Nanobody variants against an Actinomycetes antitoxin

The target is an antitoxin from Actinomycetes: MGHQPPKGVQEAAQRARRWIDEGEAGDNFTDTGRERARQLANGEEVSDEVVKKMKNYFSRHAGDKDAEGFTQGGDGFPSPGRVAWDAWGGDPGERWVGTIDLDD

The starting nanobody, numbered sequentially like the target, is: QLQLVESGGGLVQAGGSMRLSCAASGSISDLMLGWHRQAPGKQRELVAAIELDGYYYDDSVKGRFTISRDNTKNTVYLQMNSLKVEDTAVYYCARLEYFWVYASYWGQGTQVTVSS

Here is the predicted structure of the unmutated complex.
């Protein structure tokens, strides 16, 4: 079943793509990470498997919001953690997948 | 500071097998690690990775390549069978983060050359 990323998710992923293209995460962003950001930025539907990965990512990385370089205006912004966060859909992505029930 | 050192590359005939090793300077039991490869003129691509409780394989290598780890030796392996000329590349071990979208450390790479 496909899930359409909402506009806020698309916008977060677009921001991550701009940062990646400008070299803000250096050369260390992977081909898989670029593809995730591309898919979400373009509003392409994602599978249940991708939604499961997003839920797991956001749950495991919720603490990254407190790390250096994550918040705009701080030293080192945007950090690799912030670029990754937005590549996965950012705060809108976290909220979005939280509303999706995959048990059925 | 974690270091990763690849070994095991070299020249092999098509259809042959080869095992790459990635030795880490510290514990790997809680890390996401993976192998990427880069063929001449191409971008570096993910080949295989160890997830928390599972494995990832690119479709081009499924059924032919196996990633494994030995936590007592802090080493990750890539067993490559049924090698094709298209598998020719420099293979890099990497510490992966954020569910493999980011590589926080790249090894220096080991050349694999598959000849007919």

All structures and binding effects here are model predictions, and experiments might show otherwise.

Q: The first step changes binder methionine 32 to valine in CDR1 and tyrosine 102 to arginine in CDR3. Met32 grazes target Arg60, while Tyr102 rests against target Asn28, Phe29 and Pro80. Would this variant bind less well than the start?

A: Yes, far less well in the prediction, with no reliable pose. Losing the aromatic ring may matter, but the two mutations cannot be separated. The start remains the incumbent.

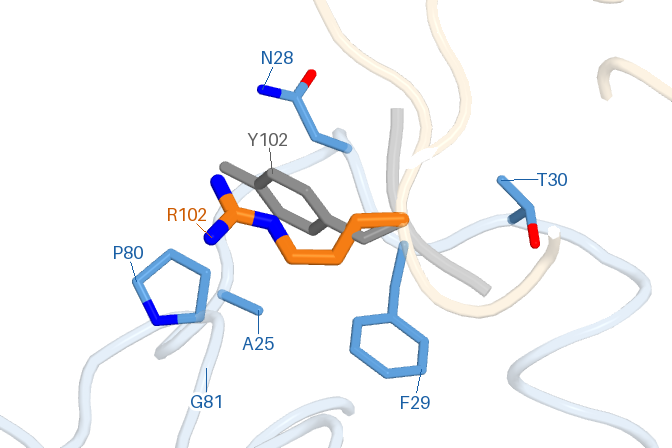
Tyrosine 102 to arginine, overlaid on the earlier pose, with the old side chain gray, the new orange, and target residues including Asn28, Phe29 and Pro80 blue. Here and below, any dashes link polar atoms that lie close in one sampled model; the text counts only contacts that most of the models share.

Q: Binder Trp100 touches target Thr32, and its backbone hydrogen-bonds to target Thr30. Does tryptophan 100 to tyrosine render the binder less effective?

A: No, it is predicted to be far more effective and becomes the incumbent. Tyr100 keeps both contacts, reaches target Lys53 and Trp88, and hydrogen-bonds to target Arg36. A smaller ring with a polar tip may suit this partly charged surface.

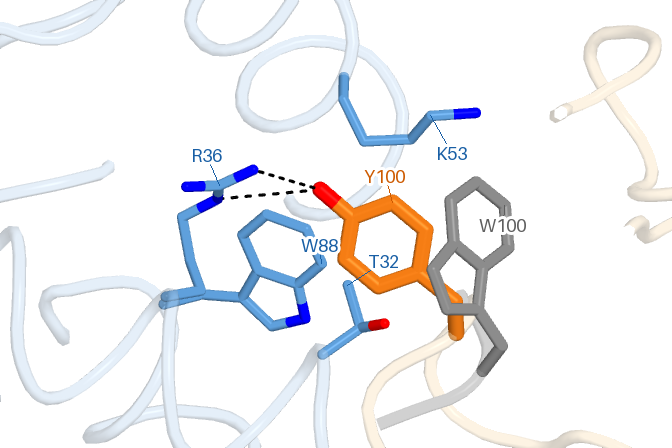
Tryptophan 100 to tyrosine, with target Thr32, Arg36, Lys53 and Trp88.

Q: Binder Tyr98 lies against target Tyr57, His61, Pro80, Gly81 and Ala84, and binder Phe99 against target Lys53, Asn56, Tyr57, Arg60 and His61. Is tyrosine 98 to tryptophan with phenylalanine 99 to glutamate a downgrade?

A: No, a predicted upgrade, and both carry forward. Trp98 trades a hydrogen bond to the target's Gly81 backbone for one to its Asp64. Glu99 touches target Tyr57 and Trp88, forms a salt bridge with Arg60 and hydrogen-bonds to His61. Better polar pairing at either position could explain the gain.

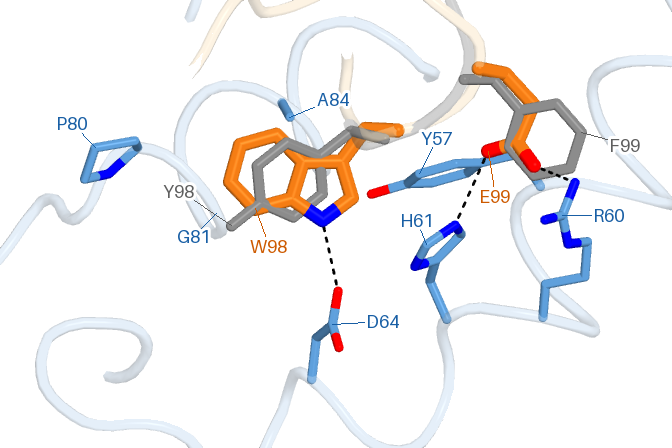
Tyrosine 98 to tryptophan and phenylalanine 99 to glutamate, with target Arg60, His61 and Asp64.

Q: Binder Glu99 now pairs with target Arg60, and binder Tyr100 touches target Thr32. Should we expect glutamate 99 to arginine with tyrosine 100 to threonine to leave binding intact, or change it?

A: Predicted binding changes greatly for the worse, and no convincing complex forms. Arg99 may repel target Arg60, though the lost ring could also contribute.

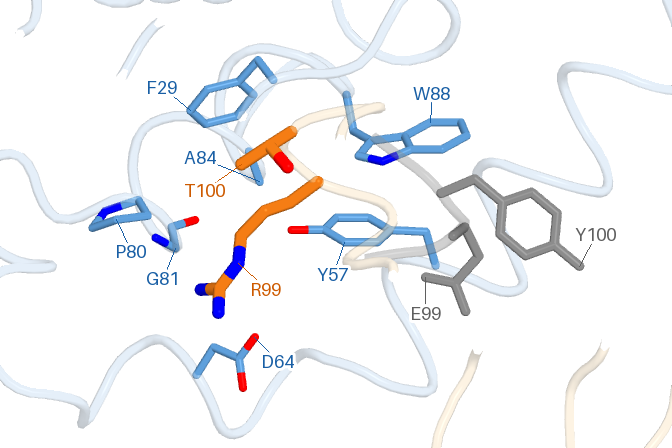
Glutamate 99 to arginine and tyrosine 100 to threonine, overlaid on the earlier pose near target Tyr57 and Trp88.

Q: Binder Trp98 hydrogen-bonds to target Asp64. Does changing tryptophan 98 to tyrosine alone tighten the hold?

A: Seemingly not; the modelled grip loosens, so Trp98 stays. Tyr98 covers the same patch but bonds to the target's Gly81 backbone instead, and binder Glu99 loses its bond to target His61. In this background, tryptophan may support the better hydrogen-bond network.

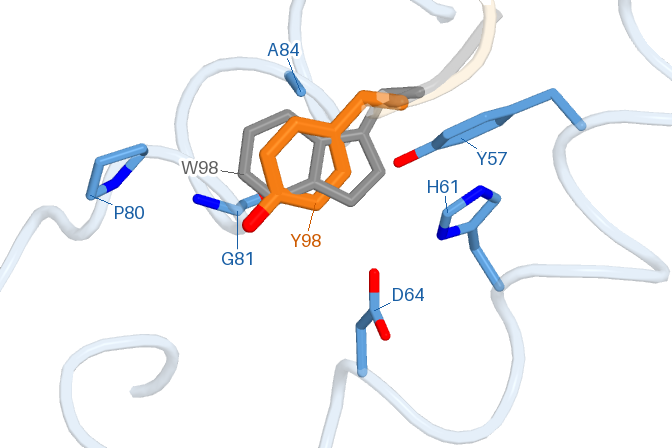
Tryptophan 98 to tyrosine, with target His61, Asp64 and Gly81.

Q: Binder Glu99 makes polar contacts with target Arg60 and His61. Would the glutamate 99 to methionine variant bind less well than the incumbent?

A: Yes, predicted binding is far weaker. Met99 lies against target Lys53, Tyr57 and Trp88 but makes neither the salt bridge nor the hydrogen bond. Binder Asp53 picks up target Arg60, yet this apparently cannot replace the carboxylate at 99.

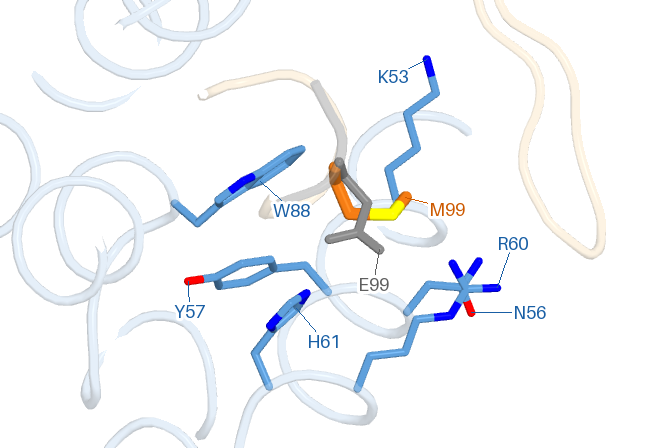
Glutamate 99 to methionine, with target Lys53, Tyr57, Arg60 and Trp88.

Q: Binder Val101 nestles among target Thr32, Gly33, Ala84 and Trp88, its backbone bonded to Thr30, while binder Glu99 holds target Arg60. Does valine 101 to proline with glutamate 99 to glycine make the binder less effective?

A: Yes, far less by computation, with no dependable pose. Proline lacks a backbone amide hydrogen to donate and glycine cannot form a salt bridge, so either could be responsible.

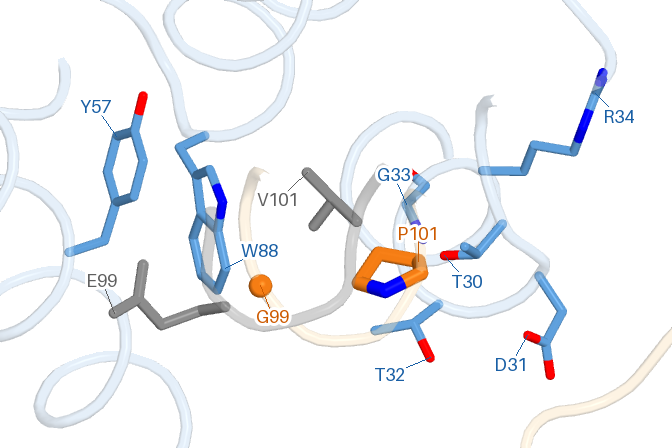
Valine 101 to proline and glutamate 99 to glycine, overlaid on the earlier pose near target Thr30 and Trp88.

Q: Binder Trp98 and Glu99 engage target Asp64 and Arg60, respectively. Should tryptophan 98 to tyrosine with glutamate 99 to valine be considered a downgrade?

A: Yes, a large predicted downgrade. Tyr98 again bonds to the target's Gly81 backbone, and Val99 only touches target Tyr57 and Trp88. The drop exceeds that for Tyr98 alone, which points to the missing carboxylate.

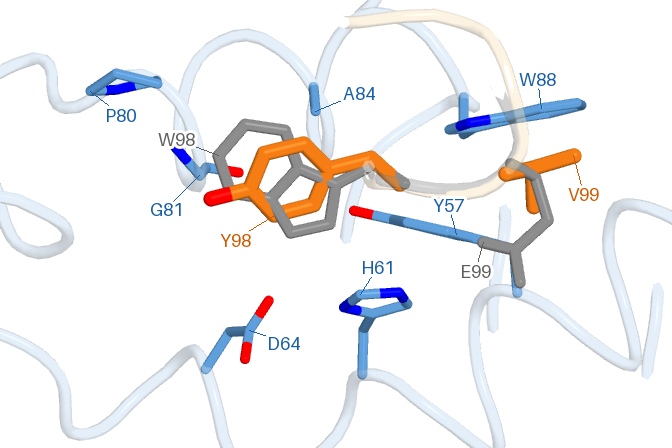
Tryptophan 98 to tyrosine and glutamate 99 to valine, with target Tyr57, Gly81 and Trp88.

Q: Binder Glu99 reaches target Arg60, and binder Tyr102 covers target Asn28, Phe29 and Pro80. Will glutamate 99 to aspartate with tyrosine 102 to serine preserve binding, or change it?

A: Computed binding becomes much worse, and the binder's placement is uncertain. Aspartate keeps the charge with less reach, while serine gives up the ring. Either loss may be to blame.

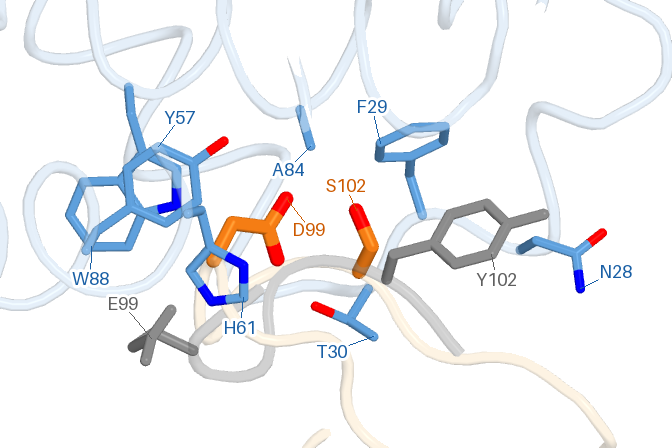
Glutamate 99 to aspartate and tyrosine 102 to serine, overlaid on the earlier pose near target Phe29 and Tyr57.

Q: Binder Met32 brushes target Arg60, and binder Trp98 bonds to target Asp64. Does methionine 32 to alanine with tryptophan 98 to tyrosine give a tighter hold?

A: Seemingly yes; predicted binding improves, making this the incumbent. Ala32 has no lasting target contact. Tyr98 sits against target Pro80, Gly81 and Ala84, keeping its backbone bond to target Trp88. Since Tyr98 alone is unfavorable, the gain appears to come from Ala32, although the contacts do not explain why.

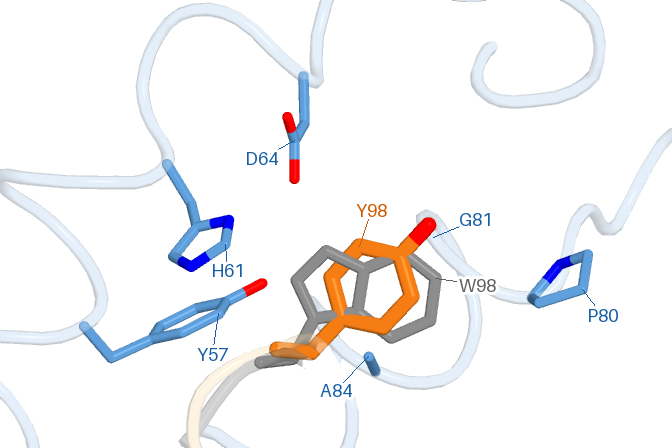
Tryptophan 98 to tyrosine, with target Pro80, Gly81 and Ala84.

Q: Binder Val101 is tucked against target Thr32, Gly33, Ala84 and Trp88. Would the valine 101 to aspartate variant bind less well?

A: Yes, far less well in the model, which finds no trustworthy pose. Burying a charge in this largely nonpolar spot probably costs too much.

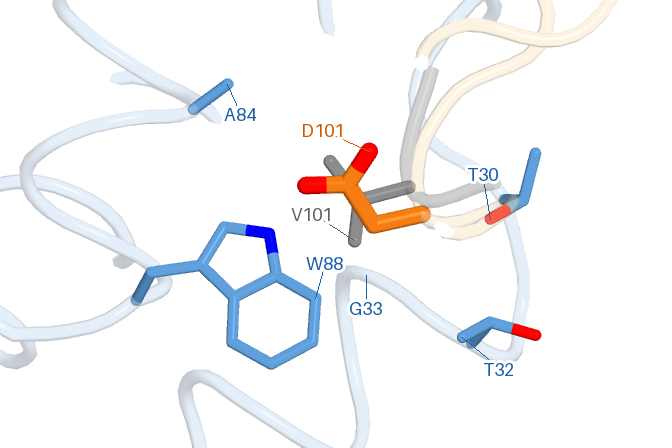
Valine 101 to aspartate, overlaid on the earlier pose near target Gly33, Ala84 and Trp88.

Q: Binder Tyr98 covers target Pro80, Gly81 and Ala84, while binder Ser104 just reaches target Asn28. Does tyrosine 98 to valine with serine 104 to glycine render the binder less effective?

A: Yes, it is expected to be far less effective, with no clear binding arrangement. Valine may leave the patch underfilled, and glycine may make the loop too flexible.

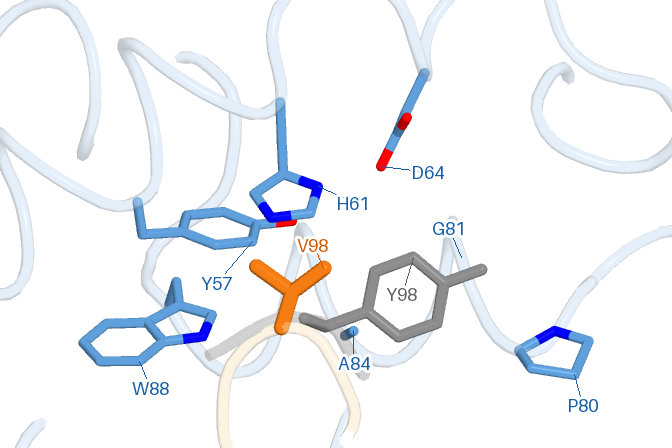
Tyrosine 98 to valine, overlaid on the earlier pose near target Pro80, Gly81 and Ala84.

Q: Binder Ala103 hydrogen-bonds through its backbone to target Asn28. Is alanine 103 to asparagine a downgrade from the incumbent?

A: Yes, a steep predicted downgrade, without a reliable pose. The larger side chain may not fit where the two backbones come so close.

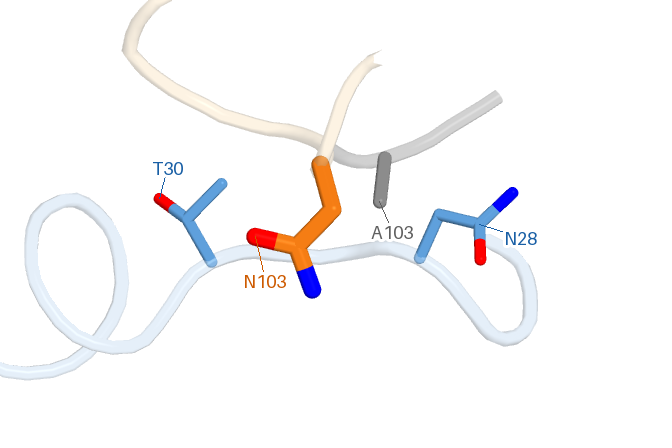
Alanine 103 to asparagine, with target Asn28 and Thr30.

Q: Binder Glu99 now contacts target Asn56, Tyr57, Arg60 and Trp88, and binder Val101 sits by target Ala84 and Trp88. Should we expect glutamate 99 to glycine with valine 101 to glycine to leave binding intact, or change it?

A: Modelled binding changes sharply for the worse. Gly101 keeps the backbone bonds to target Thr30 but loses the packing, and Gly99 only skims the surface. Backbone pairing alone seems insufficient.

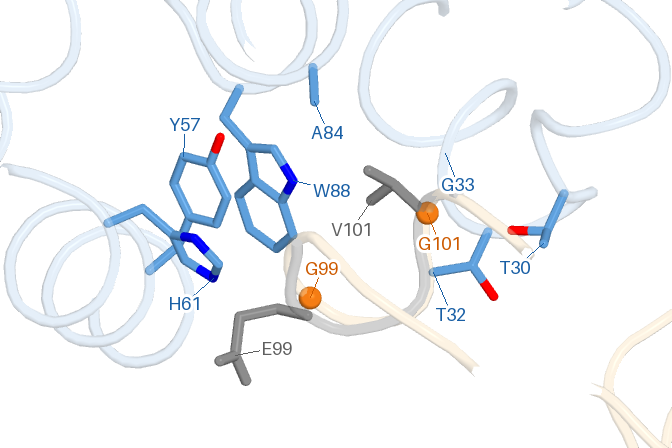
Valine 101 to glycine and glutamate 99 to glycine, with target Thr30, Tyr57 and Trp88.

Q: Binder Tyr98 rests on target Pro80, Gly81 and Ala84. Does the tyrosine 98 to arginine variant hold on more tightly?

A: Seemingly not; its predicted grip loosens greatly. Arg98 gains a salt bridge with target Asp64 and touches Tyr57 and His61, but leaves Pro80 and Gly81. Binder Glu99 also loses its bond to target Asn56. The charge pair apparently cannot make up for the ring.

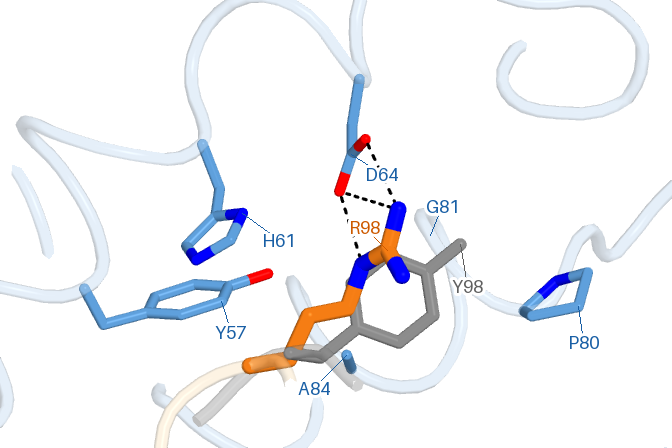
Tyrosine 98 to arginine, with target Tyr57, His61, Asp64 and Pro80.

Q: Binder Tyr102 lies across target Asn28, Phe29 and Pro80. Would tyrosine 102 to serine alone weaken binding?

A: Yes, greatly, according to the prediction. Ser102 hydrogen-bonds to the target's Asn28 backbone but loses the packing, suggesting that this patch rewards broad aromatic contact over an extra hydrogen bond.

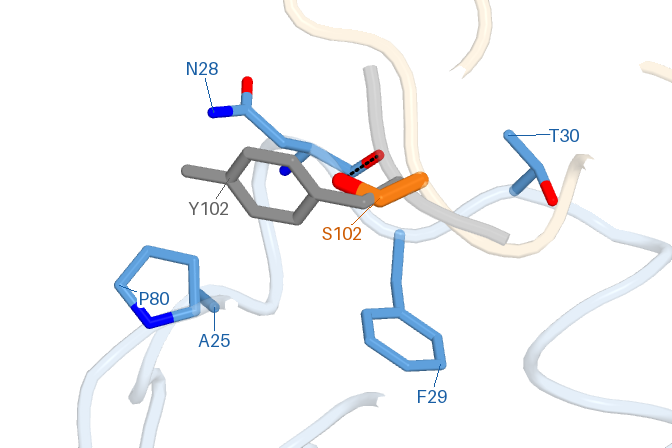
Tyrosine 102 to serine, with target Asn28, Phe29 and Pro80.

Q: Binder Tyr100 now makes only its backbone bond to target Thr30, and binder Ser104 grazes target Asn28. Does tyrosine 100 to arginine with serine 104 to asparagine make the binder less effective?

A: Yes, far less in the model. Arg100 keeps that bond and touches target Thr32, and Asn104 hydrogen-bonds to target Asn28. However, binder His36 and Leu46 release target Asp31, and binder Glu51 switches from target Arg60 to Lys53. This rearrangement may outweigh the gains, whichever mutation causes it.

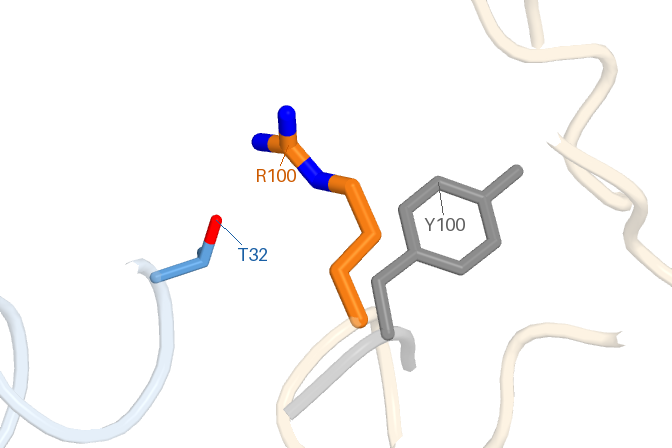
Tyrosine 100 to arginine, with target Thr32.

Q: Binder Tyr98 covers the patch around target Pro80, and binder Glu99 pairs with target Arg60. Should tyrosine 98 to serine with glutamate 99 to valine count as a downgrade?

A: Yes, a large computed downgrade, with no convincing complex. Removing both ring and charge probably leaves this part of CDR3 unanchored.

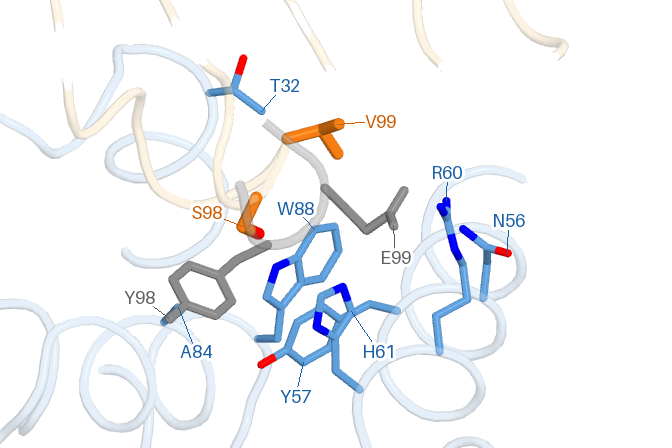
Tyrosine 98 to serine and glutamate 99 to valine, overlaid on the earlier pose near target Arg60 and Ala84.

Q: Binder Tyr98 contacts target Pro80, Gly81 and Ala84. Will tyrosine 98 to alanine alone leave binding intact, or change it?

A: Predicted binding becomes far worse. Ala98 keeps the backbone bond to target Trp88 and touches target Tyr57, but uncovers the ring's patch. Binder Glu99 loses its bond to target Asn56, so the ring may also help position its neighbor.

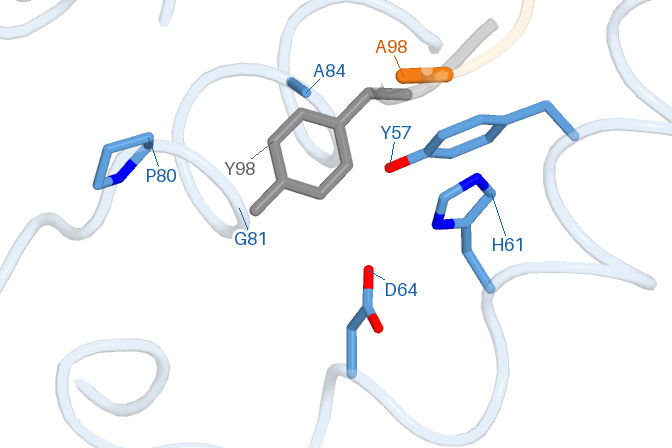
Tyrosine 98 to alanine, with target Tyr57, Pro80, Gly81 and Ala84.

The best design of the series carries methionine 32 to alanine, phenylalanine 99 to glutamate and tryptophan 100 to tyrosine. It is predicted to bind far better than the start, with a confidently modelled interface.

Its sequence is: QLQLVESGGGLVQAGGSMRLSCAASGSISDLALGWHRQAPGKQRELVAAIELDGYYYDDSVKGRFTISRDNTKNTVYLQMNSLKVEDTAVYYCARLEYEYVYASYWGQGTQVTVSS

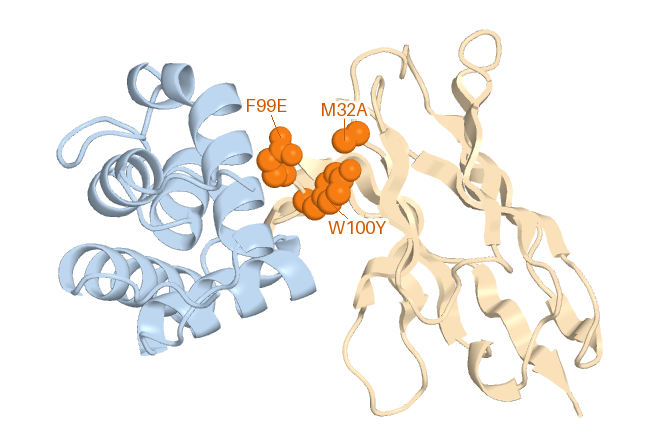
The final complex, with the target pale blue, the binder pale orange and side chains that differ from the start as orange spheres.

The predictions favor an interface carried by binder residues 98 to 103 of CDR3. They prefer an aromatic ring at 98 against target Pro80, Gly81 and Ala84, glutamate at 99 facing target Arg60, and tyrosine over tryptophan at 100, although its side-chain contacts do not persist. They also favor nonpolar valine at 101 beside target Trp88, tyrosine at 102 over target Phe29 and Pro80, and a small residue at 103. The loop's backbone bonds to target Asn28, Thr30 and Trp88, with support from binder His36 and Leu46 at target Asp31 and binder Glu51 at target Arg60. Alanine is preferred to methionine at binder position 32 despite making no steady contact.

The predictions argue against removing the binder's rings at 98 or 102, losing the negative charge at 99, burying a charge at 101 or crowding 103. An added salt bridge or hydrogen bond is not expected to repay the loss of that aromatic packing.